Fitting a minibinder to a Paraburkholderia toxin

A tyrosine stands out on this toxin from Paraburkholderia unamae: it is the only strand residue in a site otherwise made of helices and loops. Our binder is a small helical protein of 77 residues.

The target sequence: MDASFVELSLFRVRRPDYLDDEEYRALQNELLVNPAKGDVIKHSGGLRKLRCKDSRRQKGKRGGLRVIYYYYWVGGTQFWMFYIYAKDEMDDLTSHEAKALGVMLDAEIERRIAK

The starting binder: EKEKLDEEEIKRFLKKSRALVKHHEKYPELTDEASFDFLMMKRLFENLKKKYKDYPKVLKEIQSAFDELKKLKEKLQ

Co-folded model of the target and the binder:
């Protein structure tokens, strides 16, 4: 199965703070094995939230990482990587924030997939 | 006494805020991204402001970075 990982700018600037290159590659392999592993985020238009270990910041008391992505399987496998955060830095996304992500997803779909 | 200062937390906020300003100066047409980015940074900013209430130099520094992002977002509207 051919697959590609498309990184949105916010994910790209944040990812090095949470996952080094080796940890990110492991995350990518996990998604390749199970593309639908993340839970669908209500009000986001199909974005998923994946929970993963915070190996670099997990020192007994930290929560894990949350990765926001979109899985697109029509015509091939693509993972659009939107956002990453640690649970100990902030609570889960609010409904307002999830809606804003959905608007951003729709704009990206319009730009990349057309129609 | 005062809340203990986590310098890495402050550095991460400043780095992300500055990177977002540069990104949206380069791509002003991505207004939906700018709105989302501002929303997320505002929540982080308010949390830091509350946490470091007793550190005026820290407050001034994070306020300056956030104000720059805010002005950019308003300009893109």
């Amino acid at each position: 199965m051919d697959a590609s990982f498309v990184e949105l700018s916010l994910f790209r600037v944040r990812r090095p703070d949470y996952l080094d290159d080796e940890e990110y590659r492991a995350l990518q392999n996990e998604l390749l094995v199970n593309p639908a592993k993340g839970d669908v985020i209500k009000h986001s238009g199909g974005l998923r939230k994946l929970r993963c270990k915070d190996s670099r910041r997990q020192k007994g008391k930290r929560g894990g990482l949350r990765v926001i992505y979109y899985y697109y399987w029509v015509g091939g496998t693509q993972f659009w990587m939107f956002y990453i955060y640690a649970k100990d830095e902030m609570d889960d996304l609010t409904s307002h924030e999830a809606k804003a992500l959905g608007v951003m997803l729709d704009a990206e779909i319009e730009r990349r997939i057309a129609k | 006494e005062k809340e203990k200062l986590d310098e890495e937390e402050i550095k991460r906020f400043l780095k992300k805020s500055r990177a977002l300003v540069k990104h949206h100066e380069k791509y002003p047409e991505l207004t939906d991204e700018a709105s989302f980015d501002f929303l997320m940074m505002k929540r982080l900013f308010e949390n830091l402001k509350k946490k470091y209430k007793d550190y005026p130099k820290v407050l001034k520094e994070i306020q300056s970075a956030f104000d720059e992002l805010k002005k950019l977002k308003e300009k893109l509207q």

Every structure and binding effect here is computed, and none is measured in a laboratory. Each variant is compared with the parent, the best design so far. Swaps are always in the binder, and target residues are identified as such.

1. Problem: The starting binder has no reliable pose, so its contacts are unknown. What do H23S in the first helix, L30E in the following loop and F36E in the second helix do together? Solution: The variant is predicted to bind worse. Its placement is also uncertain, so contacts cannot say why.

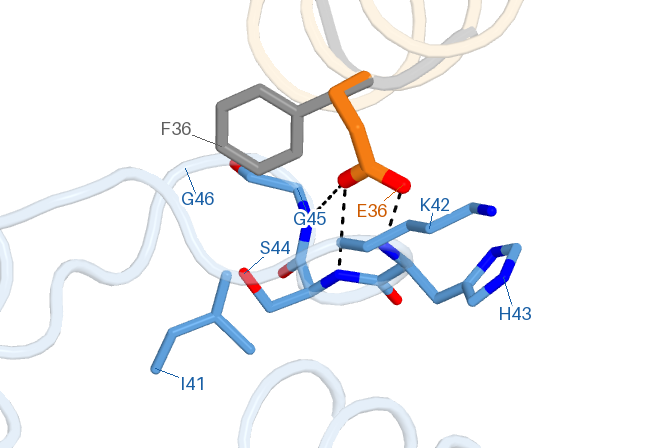
F36E near target residues I41 to G46, with the old binder laid onto the new pose, the old side chain gray, the new one orange and target residues blue. Each close-up shows one of several predicted models, with close polar atoms joined by dashes; only those that persist from model to model count as bonds in the text.

2. Problem: What about L39K, which puts a positive charge on the second helix of this still unplaced binder? Solution: Predicted binding is weaker. There is again no trustworthy pose to interpret.

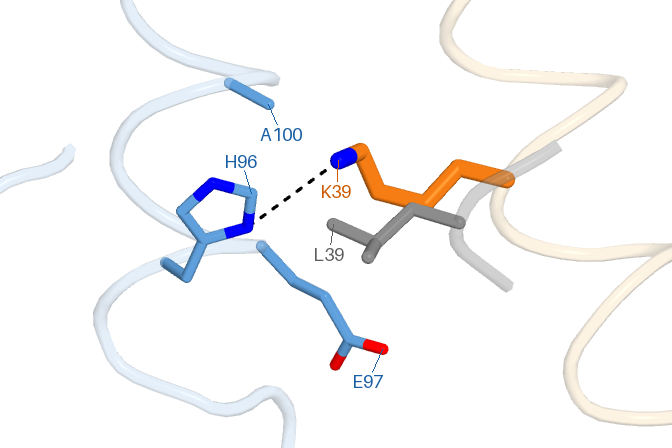
L39K with target H96, E97 and A100.

3. Problem: D37, also on the second helix, has no known partner. What happens when D37N turns its acid into an amide? Solution: This variant is predicted to bind far better and becomes the parent. A credible pose appears, with N37 hydrogen bonding to target S9. Asparagine keeps the shape of aspartate, drops the charge and can donate hydrogen bonds, which may make it easier to bury here.

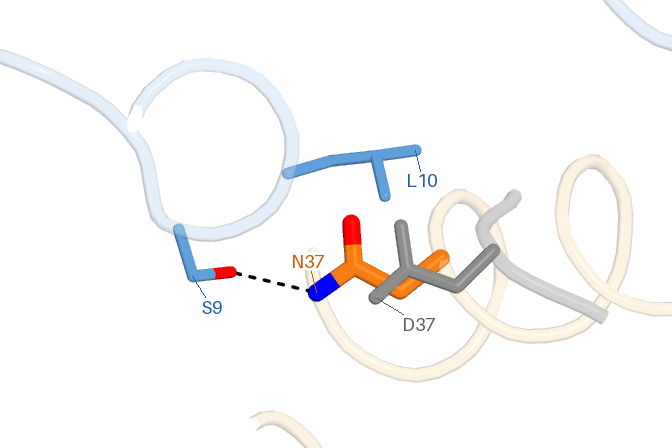
D37N with target S9 and L10.

4. Problem: K16, on the first helix, lies against target V13 and R14 and forms a salt bridge with target D17. How does K16Q compare? Solution: It is a much better predicted binder, and the swap is kept. Q16 retains the packing and hydrogen bonds to both R14 and D17. A neutral amide probably suits these oppositely charged neighbours better than lysine, which attracts one and repels the other. Some contacts elsewhere fade, while binder K15 pairs with target D17 and binder D32 with target R111.

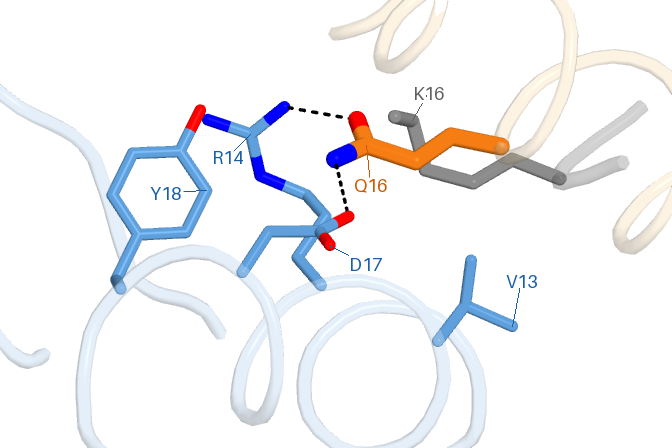
K16Q with target V13, R14, D17 and Y18.

5. Problem: Besides that salt bridge, D32 on the second helix rests on target M104 and A107. Does D32L suit these nonpolar neighbours? Solution: The variant is predicted to bind far more weakly. Leucine only grazes target V103, M104 and A107, so it seems to give up the attraction to R111 for little packing in return.

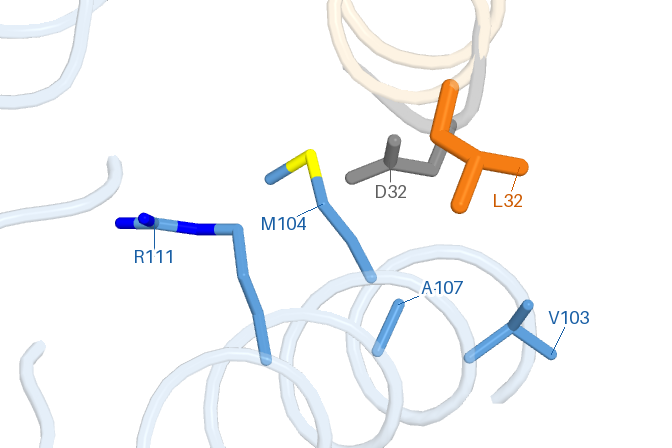
D32L with target V103, M104, A107 and R111.

6. Problem: Next to D32, binder E33 hydrogen bonds to target S9 and touches target M104, close to the like charge of target E108. What do D32F and E33Q do? Solution: Predicted binding is much worse. Q33 still bonds to S9 and F32 meets M104 and E108, but the R111 bridge is gone, as is the bond from binder N47 to the backbone of target E89. Losing the acid at 32 again is a plausible cause, though the swaps are not separated.

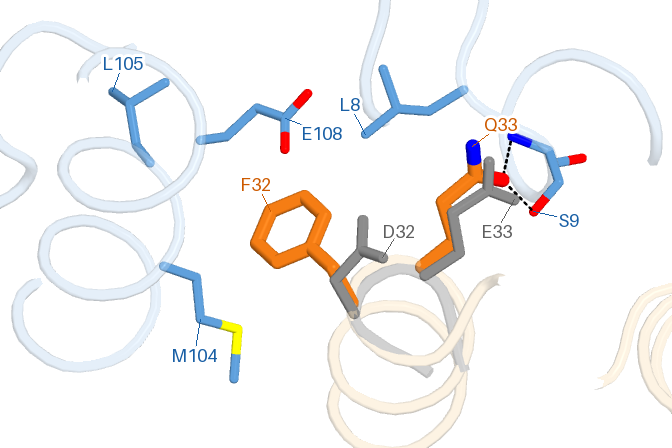
D32F and E33Q with target L8, S9, M104, L105 and E108, the old binder laid onto the new pose.

7. Problem: Binder F36 sits among target L10, Y83, L93, A100, L101 and M104, while binder L39 leans on target H96 and E97. How do F36M and L39V fare alongside E33Y, at the S9 contact? Solution: The result is a far poorer predicted binder. M36 reaches only L10, L101 and M104, V39 shifts to E97 and A100, and Y33 bonds to target E108 instead of S9. A less well filled pocket may contribute, but the blame cannot be divided.

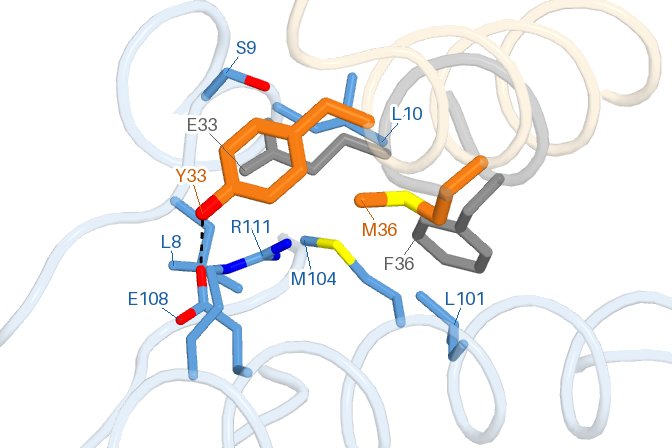
F36M and E33Y with target L8, S9, L10, L101, M104, E108 and R111.

8. Problem: On the binder's first helix, R12 touches target D17 and K15 forms a salt bridge with it. What follows from R12N and K15R? Solution: The pair is predicted to bind better, and both swaps carry forward. N12 still touches D17, while R15 keeps the bridge and adds a hydrogen bond to the backbone of target V13. Arginine's broad charged tip may help by serving both partners, although neither swap is tested alone.

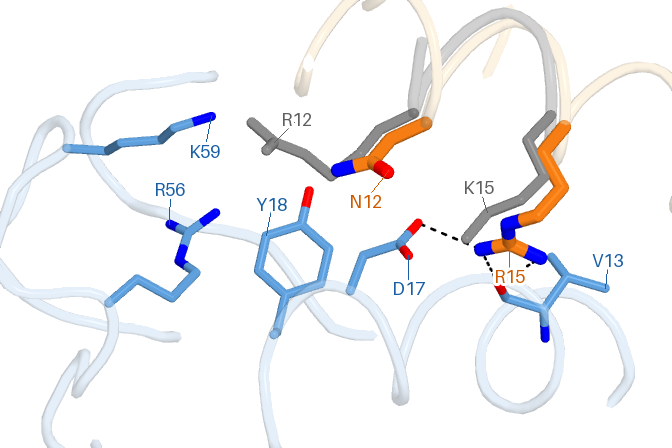
R12N and K15R with target V13, D17, Y18, R56 and K59.

9. Problem: K57, on the binder's third helix, has no lasting contact with the target. Does reversing its charge with K57E matter? Solution: Predicted binding is essentially unchanged, and the parent stays. E57 finds no partner either, as expected away from the interface.

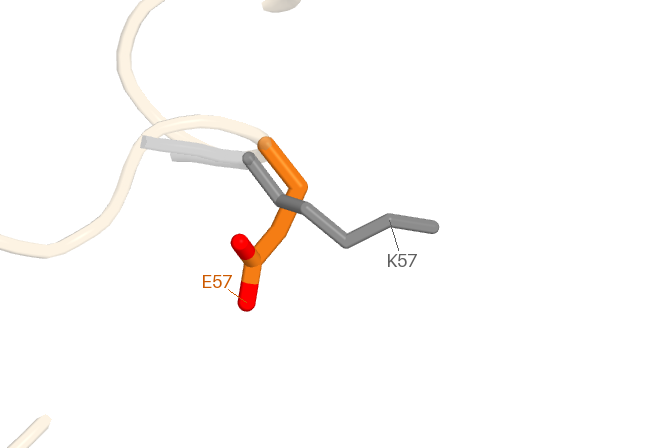
K57E, with no target residue close enough to be drawn.

10. Problem: Binder H23 touches target S9 and hydrogen bonds to target R12, D32 pairs with target R111, and N47 bonds to the backbone of target E89. What do H23Y, D32E and N47R bring? Solution: The variant is predicted to bind about as well as the parent and is not adopted. All three polar links disappear, leaving Y23 against S9, R47 against E89, and E32 against target V103, M104 and A107. Packing may compensate, but the contacts do not clearly explain the tie.

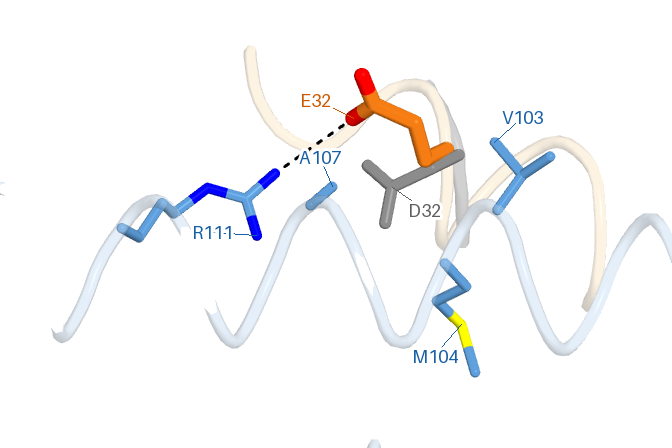
D32E with target V103, M104, A107 and R111.

11. Problem: F36 now contacts target L10, Y83, A100, L101 and M104. Is F36I, another hydrophobic residue, equivalent? Solution: It is predicted to bind worse. I36 reaches only A100 and M104, and binder D32 loses its packing too. The shorter, branched side chain probably cannot span the pocket as the ring does.

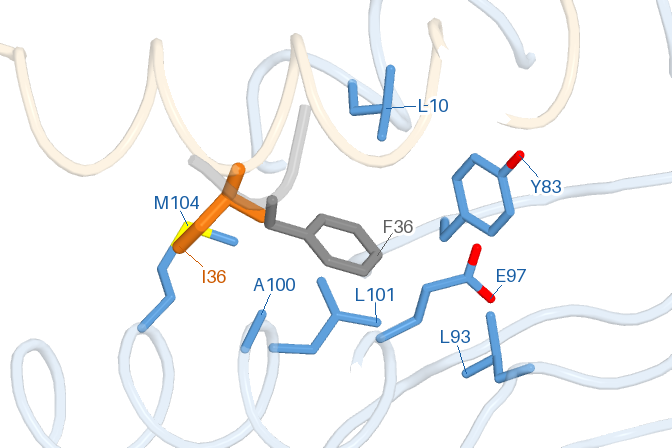
F36I with target L10, Y83, L93, E97, A100, L101 and M104.

12. Problem: Binder R15 holds target V13 and D17, E33 meets target S9 and M104, and M41 just brushes target L10. What is the effect of R15N, E33T and M41F? Solution: Together they make a poorer predicted binder. F41 settles against L10, but N15 has no stable contact and T33 keeps only M104. The two shorter side chains likely fall short of their polar partners.

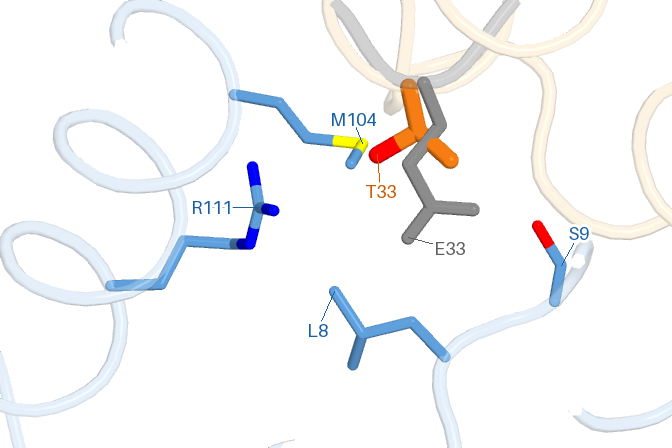
E33T with target L8, S9, M104 and R111.

13. Problem: On the second helix, binder R43 touches target M90, bonds to the backbone of target D91 and D92, and pairs with target E97. Binder L20 covers target S9, L10 and V13. How does R43F do with L20M and with R15Y, at the D17 bridge? Solution: Binding is predicted to be far weaker. M20 keeps leucine's contacts, but Y15 merely rests on V13 and F43 on M90. Aromatic rings apparently cannot replace the arginines' salt bridges and backbone bonds, though neither loss is isolated.

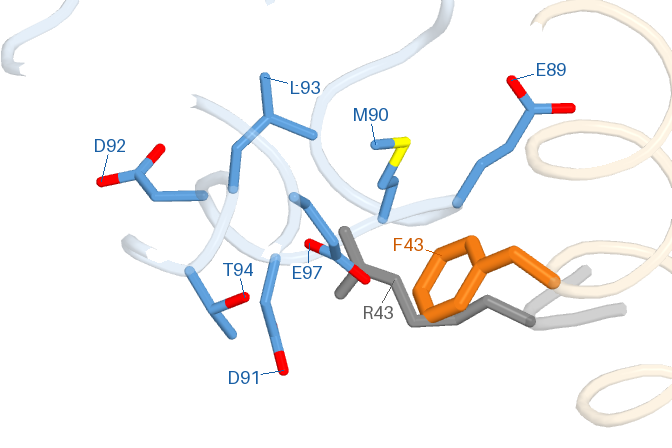
R43F with target E89, M90, D91, D92, L93, T94 and E97.

14. Problem: D32 still meets target M104, A107 and R111, whereas binder L48 on the second helix and K71 on the third have no regular partner. What comes of D32E, L48K and K71E? Solution: This variant is predicted to bind more tightly, and all three swaps enter the parent. E32 bridges to R111 and lies on target V103 and A107, K48 skims target E89, and E71 stays clear. Binder F36 also regains target L93. Glutamate's reach may help, but D32E was also in the neutral variant 10, so it cannot take sole credit.

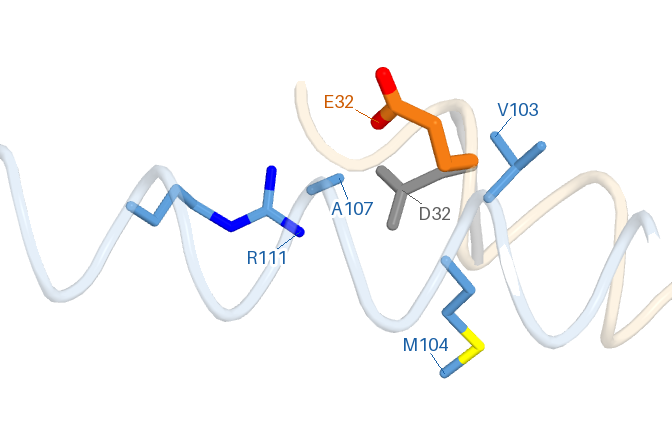
D32E with target V103, M104, A107 and R111.

15. Problem: On the second helix, L39 touches target H96 and E97, and L44 touches target E89 and M90. What happens with the larger rings of L39F and L44F? Solution: The variant is a much poorer predicted binder. Both rings keep the old partners, and F44 adds target R14 and Y83, yet binder F36 and M40 both lose target L93. The extra bulk may disturb how the helix sits.

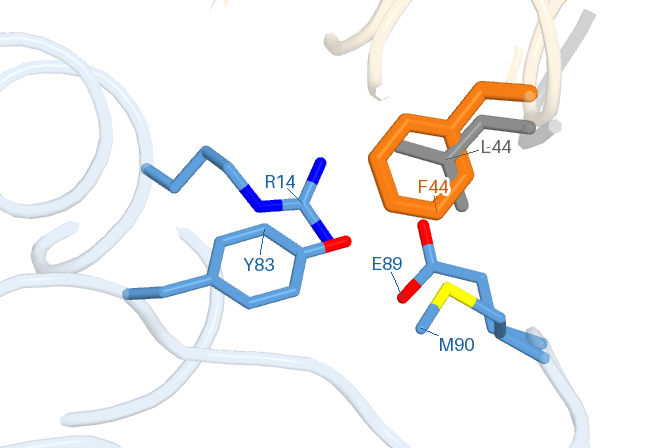
L44F with target R14, Y83, E89 and M90.

16. Problem: Binder M40 nestles against target L10, Y83, L93 and E97. How does M40I fit? Solution: Predicted binding stays about level, so the parent is retained. I40 keeps every partner but L93, suggesting some latitude in hydrophobic shape here.

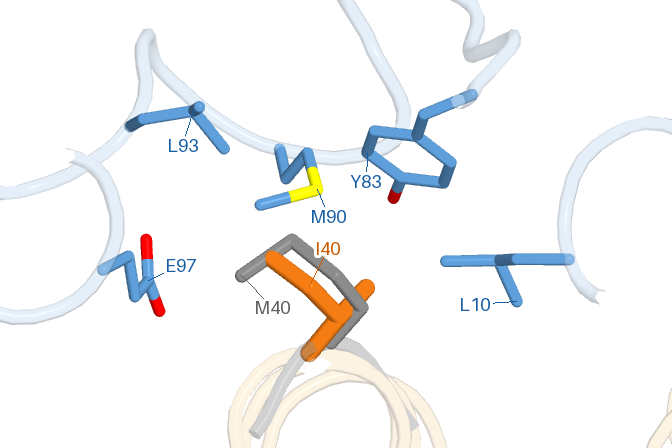
M40I with target L10, Y83, M90, L93 and E97.

17. Problem: What does L39F do alone, replacing the leucine beside target H96 and E97? Solution: It is predicted to bind more weakly. F39 hardly meets H96, binder F36 loses target L93 and A100, and binder E32 loses its bridge to target R111. The ring seems to fit poorly, and the larger drop in variant 15 suggests that L44F adds a cost there.

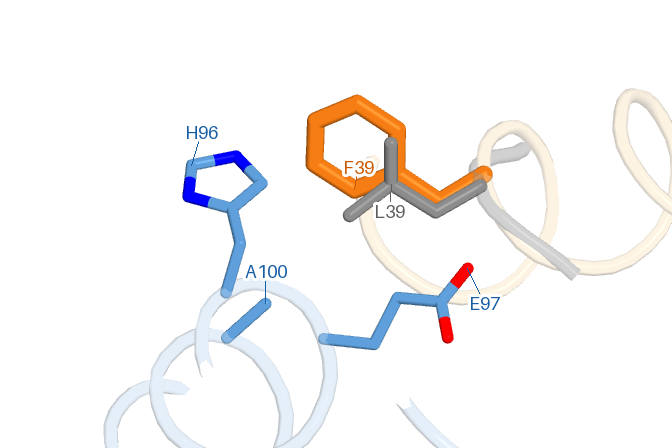
L39F with target H96, E97 and A100.

18. Problem: Binder D6, in a loop, pairs with target R57, F36 fills its hydrophobic pocket, and N37 bonds to target S9. How do D6S, F36Y and N37H fare? Solution: They are predicted to bind far worse. S6 has no partner, Y36 loses target L93, and H37 packs against S9 and L10, moving its hydrogen bond to the backbone of target L10. The links from binder H23 to target R12 and binder E32 to target R111 also vanish. A lost charge, a hydroxyl in the pocket and a bulkier residue 37 could each contribute.

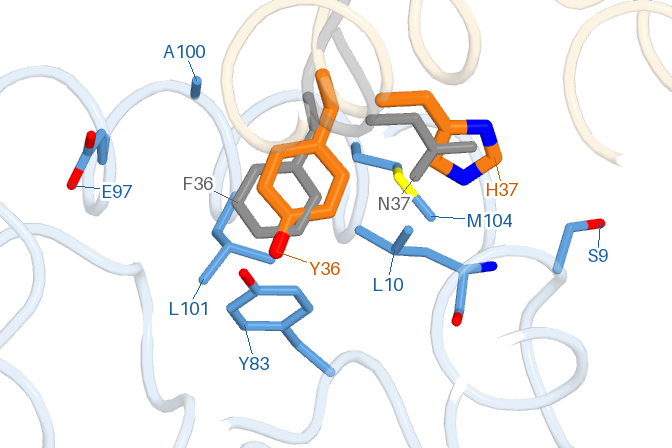
F36Y and N37H with target S9, L10, Y83, E97, A100, L101 and M104.

The best design is variant 14, carrying R12N, K15R, K16Q, D32E, D37N, L48K and K71E. It is predicted to bind far better than the start, with a confidently modelled interface.

Its sequence: EKEKLDEEEIKNFLRQSRALVKHHEKYPELTEEASFNFLMMKRLFENKKKKYKDYPKVLKEIQSAFDELKELKEKLQ

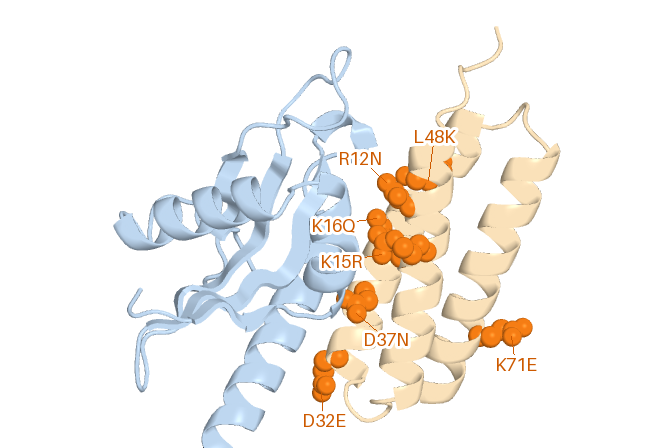
The final complex, with the target pale blue, the binder pale orange and the side chains that differ from the start as orange spheres.

What does this target want? The predictions favor a hydrophobic centre on the binder's second helix: phenylalanine at 36 against target L10, L93, A100, L101 and M104, methionine or isoleucine at 40 beside target Y83, and leucines at 39 and 44. The clearest single gains come from neutral amides, N37 at target S9 and Q16 between target R14 and D17.

Around that centre, the predictions favor an acid at 32 facing target R111 and, on evidence from combined swaps, arginine at 15 for target D17, arginine at 43 for target E97 and the nearby loop backbone, and glutamate at 33 for target S9. They argue against hydrophobic residues at 32, a smaller side chain at 36 and added aromatic bulk at 39 or 44.